Student: The target is an EfeO-type cupredoxin-like domain-containing protein from an unclassified Bdellovibrio: MKKIFIALVAILNLQIAYAKDKPQTISLSVTENGFEPSEIKVKPGTHVILKVTRKTDQTCATEIQIKEKKIKQKLDKDKVATVDIGTLQKGDIRFACGMDMISGHIIAE

The starting antibody Fv is: VH: QVQLVQSGAEVKKPGASVKVSCKASGYNFTDNSIHWVRQAPGQGLEYMGWIDPEVGGANYAQKFQGRVTMTRDTSISTVYMEVRRLRSDDTAVYYCATSADDERVWGQGTLVTVSS VL: DIVMTQSPSSLSASVGDRVTITCRASQNIKNNLHWYQHEPGKAPKLLIYAADNLAGGVTSRFSGSGSGTDFTLTISTLQPEDFATYYCLQVVRHPPTFGGGTKVDIK

Predicted starting complex, target first:
């Protein structure tokens, strides 16, 4: 009985570790309506990569910043910017334009 | 430390133009857009637009299209905002602003008075 | 443009009072609203971003709430340094637009 339970726990831990090593890629657009989507939900422990494309000049979002991660990335129109957020713990991570005039959230819960 | 220093106050007549400068220091000038906001006496703040100092491209809020021009001189880390065909309701304090080194930084403001 | 309507346009309050300021957007802006404090002769200061998040270095006496079209800034215990004009700003559509402001004066 004890040996069976120990093996089961070890197998489960390996599956959890493997799943947490795969990054989740999320597409993010900047339009006249701001960031789309403006709210992103992930599980804690998820490694997040954003693919950000500014689709309009009618925005203040010439860059995206994530102050909690010290990330700042220029957004050229119609070009995909890849932003590696890293592994997120439980919490709320805010992303915004450079003037902090449009924004969104990544919520790990 | 990041700073934006603006040119001094100006008095203009209706129909004239004004060009306000905003000199940046303490960061790499071309890394961040410069935004312009104004406040008329007794009124709220009003967004005017932005300029990308790297390429010189600018975008203006619809109200200011055709009357406002933003330019830059990268050799002296300075942007300029020009309002043409001034009217009395263009009397305001004009601010430049940027986001650099994890903070938003504002210039000290430039009072432009338009009077006969 | 999205119209932001602030209420009241002015109020008088004493140190220690709880102050509540409201802002209404002409259309749904979700949580894309900031609150600024402005003293004449100084640059505007960000207080609250994304409706309810306290900006860095801002005292916890300030709080924000709301979503959609109706938003509230609250000062829990008014201090002498809080006498200023407060603006909401929608940040969902270009151009970003400010409310008309709420001046908080000493009683």

How does it sit?

Tutor: The predictions cannot place it reliably. Every structure and binding verdict here comes from computation rather than experiment. Numbering runs sequentially along each chain; HC and LC mark the antibody's heavy and light chains.

Student: With HC E54Y and T98R plus LC N53Q and V92D, would binding get stronger?

Tutor: No, it is predicted to weaken. Neither design docks convincingly, so contacts cannot say why.

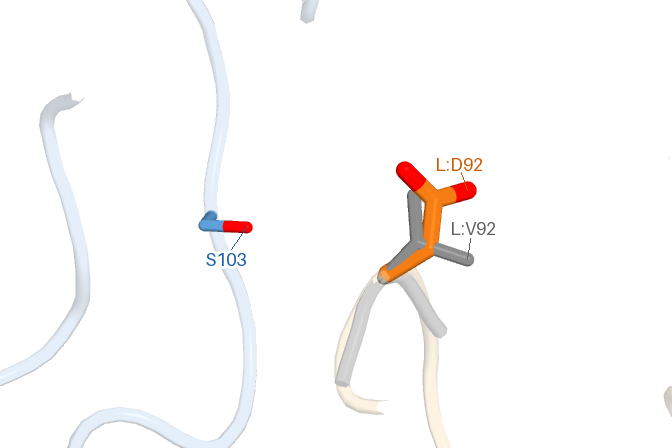
LC V92D near target Ser103, with the old binder overlaid on the new pose (old side chain gray, new orange, target blue). These views use one predicted model apiece and draw its polar contacts as dashes; some don't hold up in repeat predictions, and the text doesn't count them.

Student: So if I introduce LC V91I and V92L, does binding go down?

Tutor: No, predicted binding holds about steady. Placement remains uncertain, and the start stays the parent sequence.

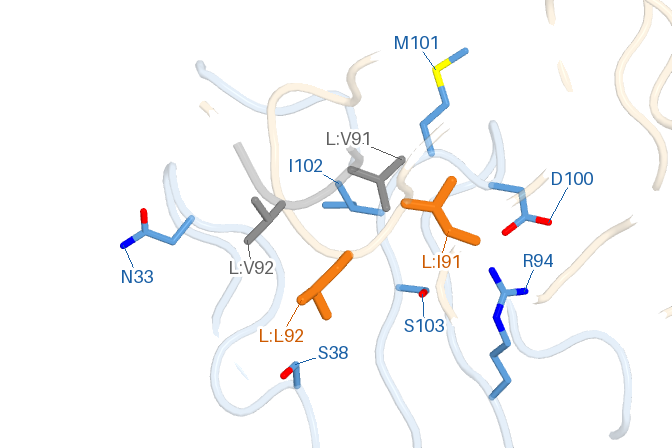
LC V91I and V92L near target Asp100, Met101 and Ser103.

Student: Do LC K30H and H94F bring stronger binding than the parent sequence?

Tutor: Yes, far stronger in the prediction, and both carry forward. A defined pose appears, with LC His30 against target Glu39 and LC Phe94 against the hydrophobic target Ile102. Either mutation could be responsible.

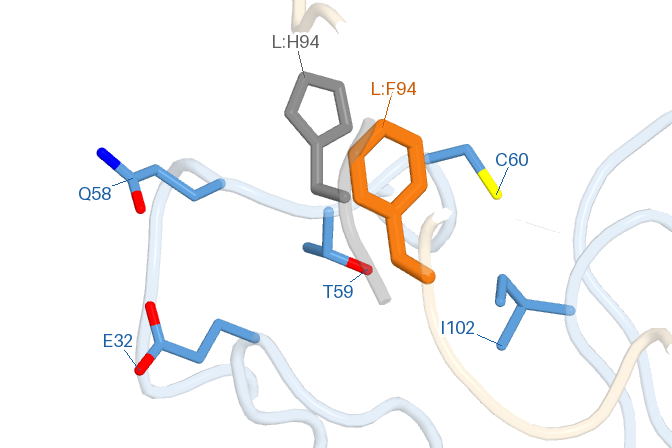
LC H94F near target Glu32 and Ile102.

Student: Good or bad for binding: HC S33G and G57A with LC F94H?

Tutor: Good, by prediction; this becomes the parent sequence. HC Gly33 gives up a marginal contact with target Gly98, while the added methyl of HC Ala57 brings contact with target Asp57. Restored LC His94 trades target Ile102 for packing and a backbone hydrogen bond with target Asn33, so the phenylalanine is unnecessary for docking.

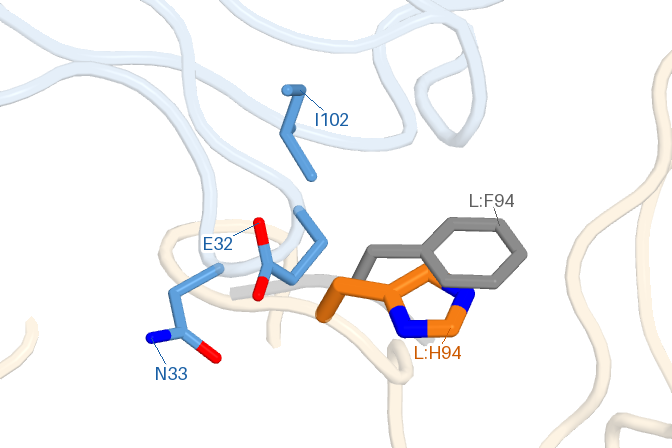
LC F94H near target Asn33 and Ile102.

Student: If the binder carried LC H30Y and N32D, would it bind more strongly?

Tutor: No, modelled binding weakens sharply. LC Tyr30 keeps histidine's partners, target Glu39 and His105. LC Asp32 turns a hydrogen bond to target Arg94 into a salt bridge. That looks attractive, but HC packing around target Cys60 and Met99 rearranges, which may outweigh it.

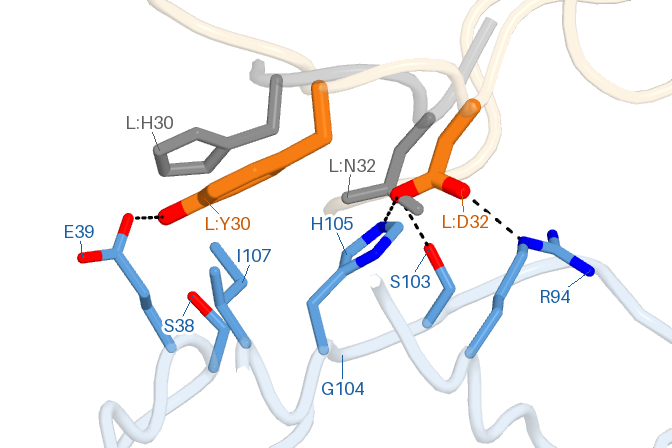
LC N32D and H30Y near target Glu39, Arg94 and His105.

Student: If I introduce HC W50L and LC H34N, does binding drop?

Tutor: No, it is predicted to rise, and both are kept. The smaller HC Leu50 retains target Thr59 but releases Cys60 and Thr62. LC Asn34 keeps the hydrogen bond to the target's Asp100 backbone and adds one to its Arg94, plausibly a better polar fit, though neither mutation is isolated.

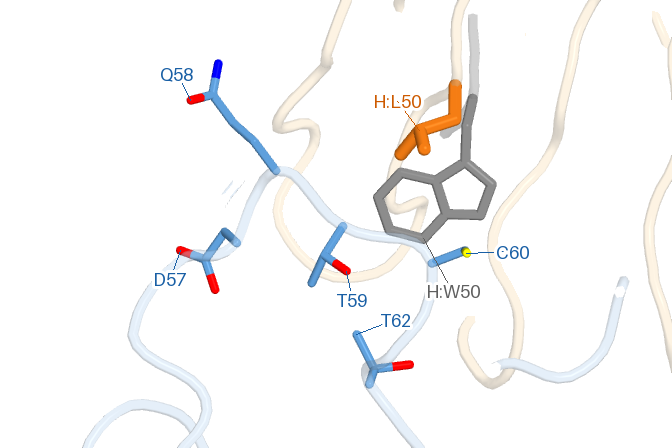
HC W50L near target Thr59, Cys60 and Thr62.

Student: Do HC R104L and LC V91F strengthen binding?

Tutor: No, predicted binding falls steeply and the pose becomes unreliable. In the parent sequence, HC Arg104 rests on target Met99, while LC Val91 fits against target Asp100 and Met101 and pairs its backbone with target Ser103. Phenylalanine may crowd that pairing.

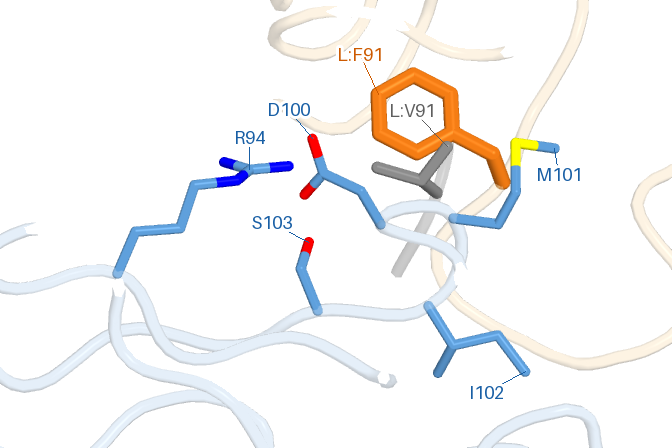
LC V91F near target Asp100, Met101 and Ser103.

Student: Good or bad: HC A57Y and D102S with LC Y49A and P96Q?

Tutor: Very bad, as computed, with no dependable placement. The variant removes HC Asp102's salt bridge to target Lys72, LC Tyr49's packing against target Arg94 and LC Pro96's against target Met101. It also adds bulk beside target Asp57. Any of these could matter.

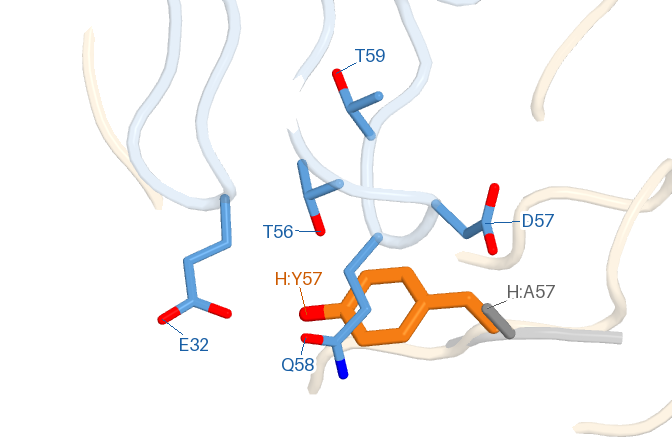
HC A57Y overlaid on the earlier pose, near target Asp57 and Gln58.

Student: Would HC D31E and A57P with LC N31T and A50S make binding stronger?

Tutor: No, it is expected to be much weaker. HC Glu31 still only grazes target Thr62, and HC Pro57 shifts from target Asp57 to Gln58. LC Ser50 gains a hydrogen bond to target Arg94, but LC Thr31 loses the one to target Asp92, and the salt bridge to target Lys72 disappears. Those losses may dominate.

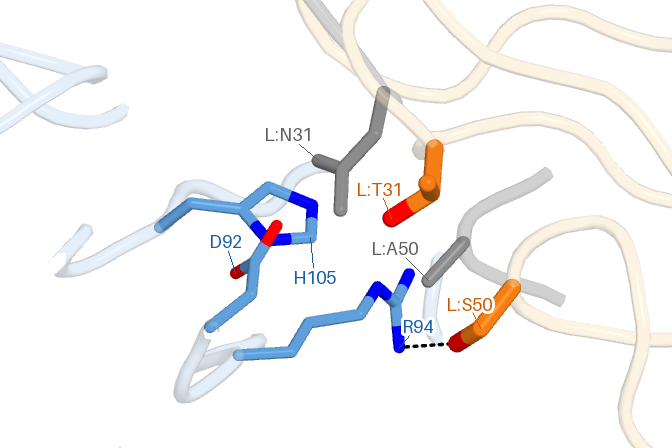
LC N31T and A50S near target Asp92, Arg94 and His105.

Student: So with HC N28T and L50W plus LC N32D and N34H, does binding go down?

Tutor: Yes, the prediction drops heavily. HC residue 28 stays off the interface. HC Trp50 broadens its packing and LC Asp32 forms a salt bridge with target Arg94, but LC His34 loses asparagine's hydrogen bond to that arginine, a possible cost.

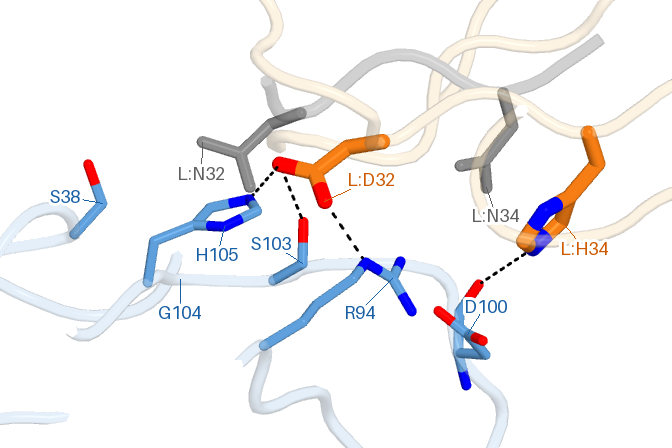
LC N32D and N34H near target Arg94, Asp100 and Ser103.

Student: Do HC D52Y and R104V improve on the parent sequence?

Tutor: No, modelled binding weakens. HC Tyr52 lies against target Asp57 and Thr62, and HC Val104 keeps target Met99. Like-charge encounters with target Asp57 and Lys67 vanish, so the contacts leave this decline unexplained.

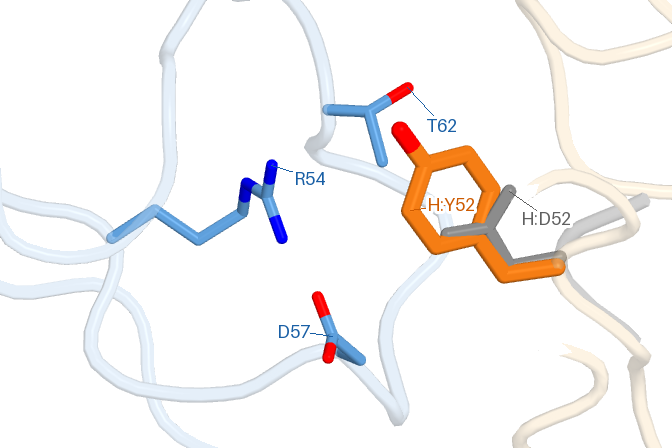
HC D52Y near target Asp57 and Thr62.

Student: Good or bad: HC L50W with LC H30Y, N34H and R93K?

Tutor: Bad, by a wide predicted margin. HC Trp50 adds target Cys60, but LC Tyr30 and His34 lack their predecessors' hydrogen bonds to target Glu39 and Arg94, respectively. LC Lys93 only skims target Asn33, where arginine packs. The polar losses may be the problem.

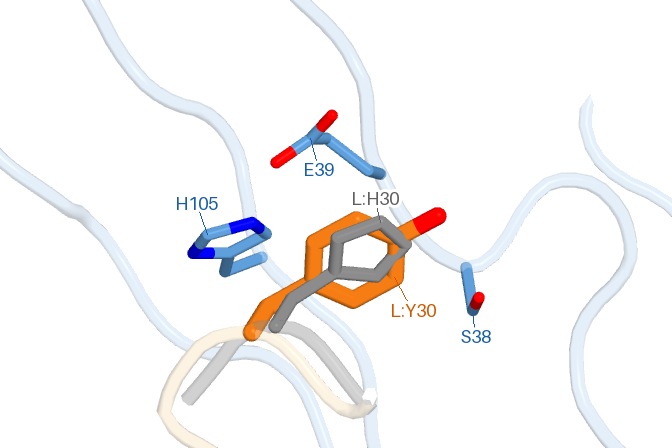
LC H30Y near target Glu39 and His105.

Student: If it carried HC S99R and LC R93G, would binding strengthen?

Tutor: No, predicted binding is far weaker, without a settled pose. Small HC Ser99 sits against target Gly98 and Met99, where arginine may not fit. LC Gly93 also removes the side chain that meets target Asn33.

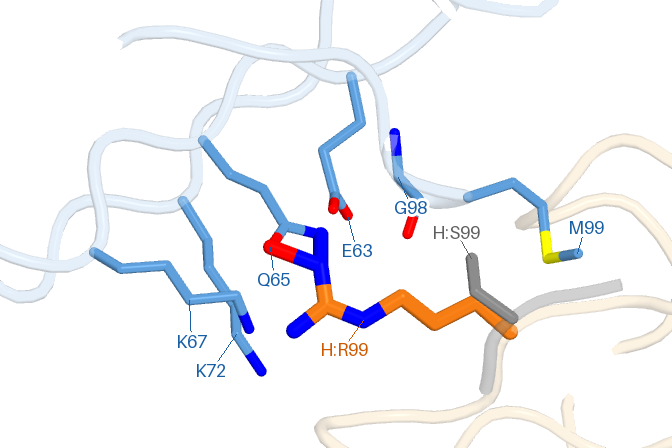
HC S99R near target Gly98 and Met99.

Student: If I introduce just HC L50W with LC N32D and N34H, does binding fall?

Tutor: Yes, greatly in the prediction, so this combination loses even without HC N28T. Again the salt bridge to target Arg94 appears while LC Asn34's hydrogen bond to it goes. HC hydrogen bonds to target Gln58 and Glu32 are also lost, perhaps because tryptophan displaces its loop.

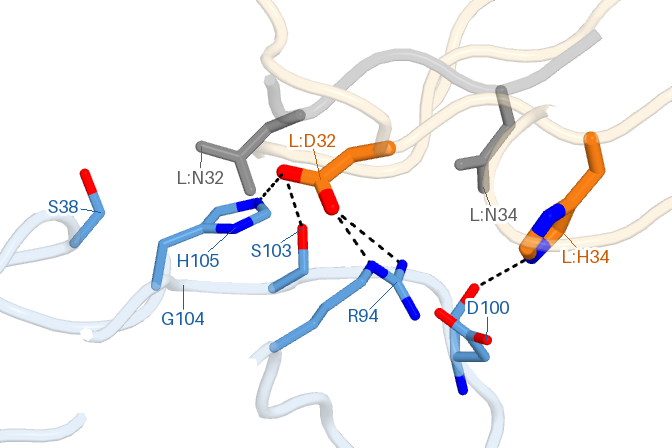
LC N32D and N34H near target Arg94, Ser103 and His105.

Student: Do HC V55H, N59Q and T98N with LC P96L bring stronger binding?

Tutor: No, computed binding weakens greatly and docking becomes uncertain. In the parent sequence, HC Val55 meets target Asp57, HC Thr98 brushes target Met99, and LC Pro96 meets target Met101. HC Asn59 hydrogen-bonds to the target backbone at Glu32 and Gln58, which a longer glutamine might misalign, but the blame cannot be assigned.

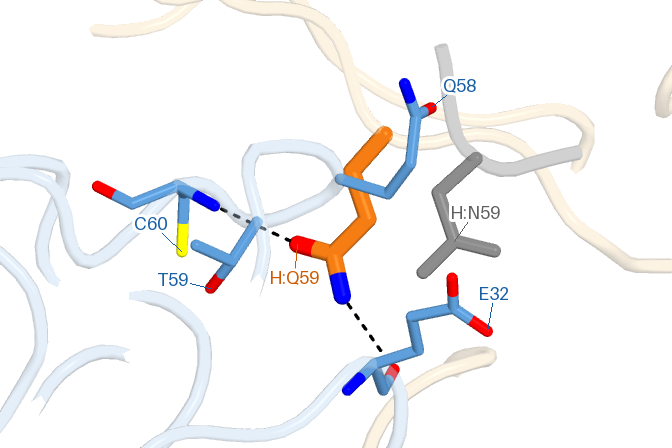
HC N59Q near target Glu32 and Gln58.

Student: Good or bad: HC L50F, D52N and A58M with LC H30S?

Tutor: Good, by prediction, and all carry forward. HC Phe50 extends packing from target Thr59 to Gln58 and Cys60, while neutral HC Asn52 removes a negative charge beside target Asp57. Both plausibly help. HC Met58 keeps its backbone hydrogen bond to target Gln58, and LC Ser30 still hydrogen-bonds to target Glu39 despite losing packing.

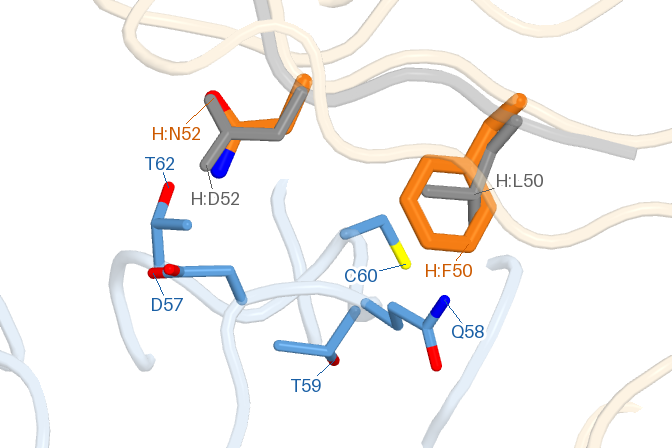
HC L50F and D52N near target Asp57, Gln58, Thr59 and Cys60.

Student: Would HC N52Y and LC N32S strengthen binding?

Tutor: No, it is predicted to weaken. LC Ser32 preserves the hydrogen bond to target Ser103, and HC Tyr52 makes firmer contact with target Asp57 and Thr62. The contacts show no clear cause, though both variants containing this tyrosine lose.

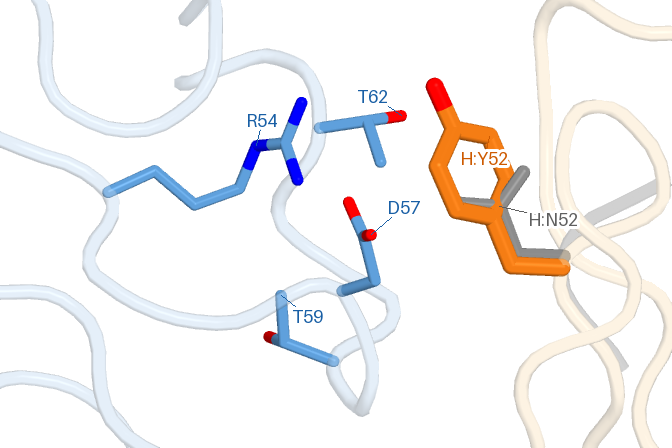
HC N52Y near target Asp57, Thr59 and Thr62.

Student: Which design comes out best?

Tutor: The one with HC S33G, W50F, D52N, G57A and A58M, plus LC K30S and H34N. It has a confidently modelled interface and far better predicted binding than the start: VH: QVQLVQSGAEVKKPGASVKVSCKASGYNFTDNGIHWVRQAPGQGLEYMGFINPEVGAMNYAQKFQGRVTMTRDTSISTVYMEVRRLRSDDTAVYYCATSADDERVWGQGTLVTVSS VL: DIVMTQSPSSLSASVGDRVTITCRASQNISNNLNWYQHEPGKAPKLLIYAADNLAGGVTSRFSGSGSGTDFTLTISTLQPEDFATYYCLQVVRHPPTFGGGTKVDIK

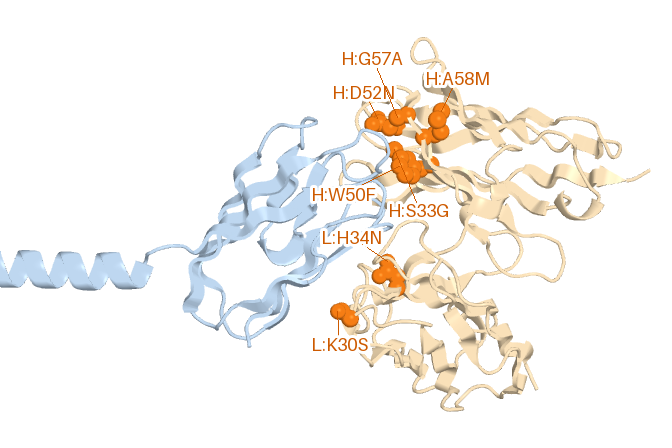
The final complex, with the target pale blue, the binder pale orange and changed side chains as orange spheres.

Student: What does this target want from a binder?

Tutor: The predictions favor packing around its methionines: HC His35, Ser99, Arg104 and Trp106 around target Met99, and LC Val91 and Pro96 against target Met101. Along the target's Asp57 to Cys60 loop, they favor HC Phe50, neutral Asn52, compact Val55 and Ala57, and hydrogen-bonding Asn59.

They also favor small, neutral polar side chains at LC 30, 31, 32 and 34, facing target Glu39, Asp92, Ser103 and Arg94, respectively. LC Arg93 and His94 meet target Asn33, and acidic HC Asp102 pairs with target Lys72.

Variants with bulk at HC 57, HC 99 or LC 91, tyrosine at HC 52 or LC 30, aspartate at LC 32, or a return to HC Trp50 with LC His34 fare worse. These mutations come in groups, so each warning is tentative, but an added salt bridge or broader packing does not guarantee better predicted binding.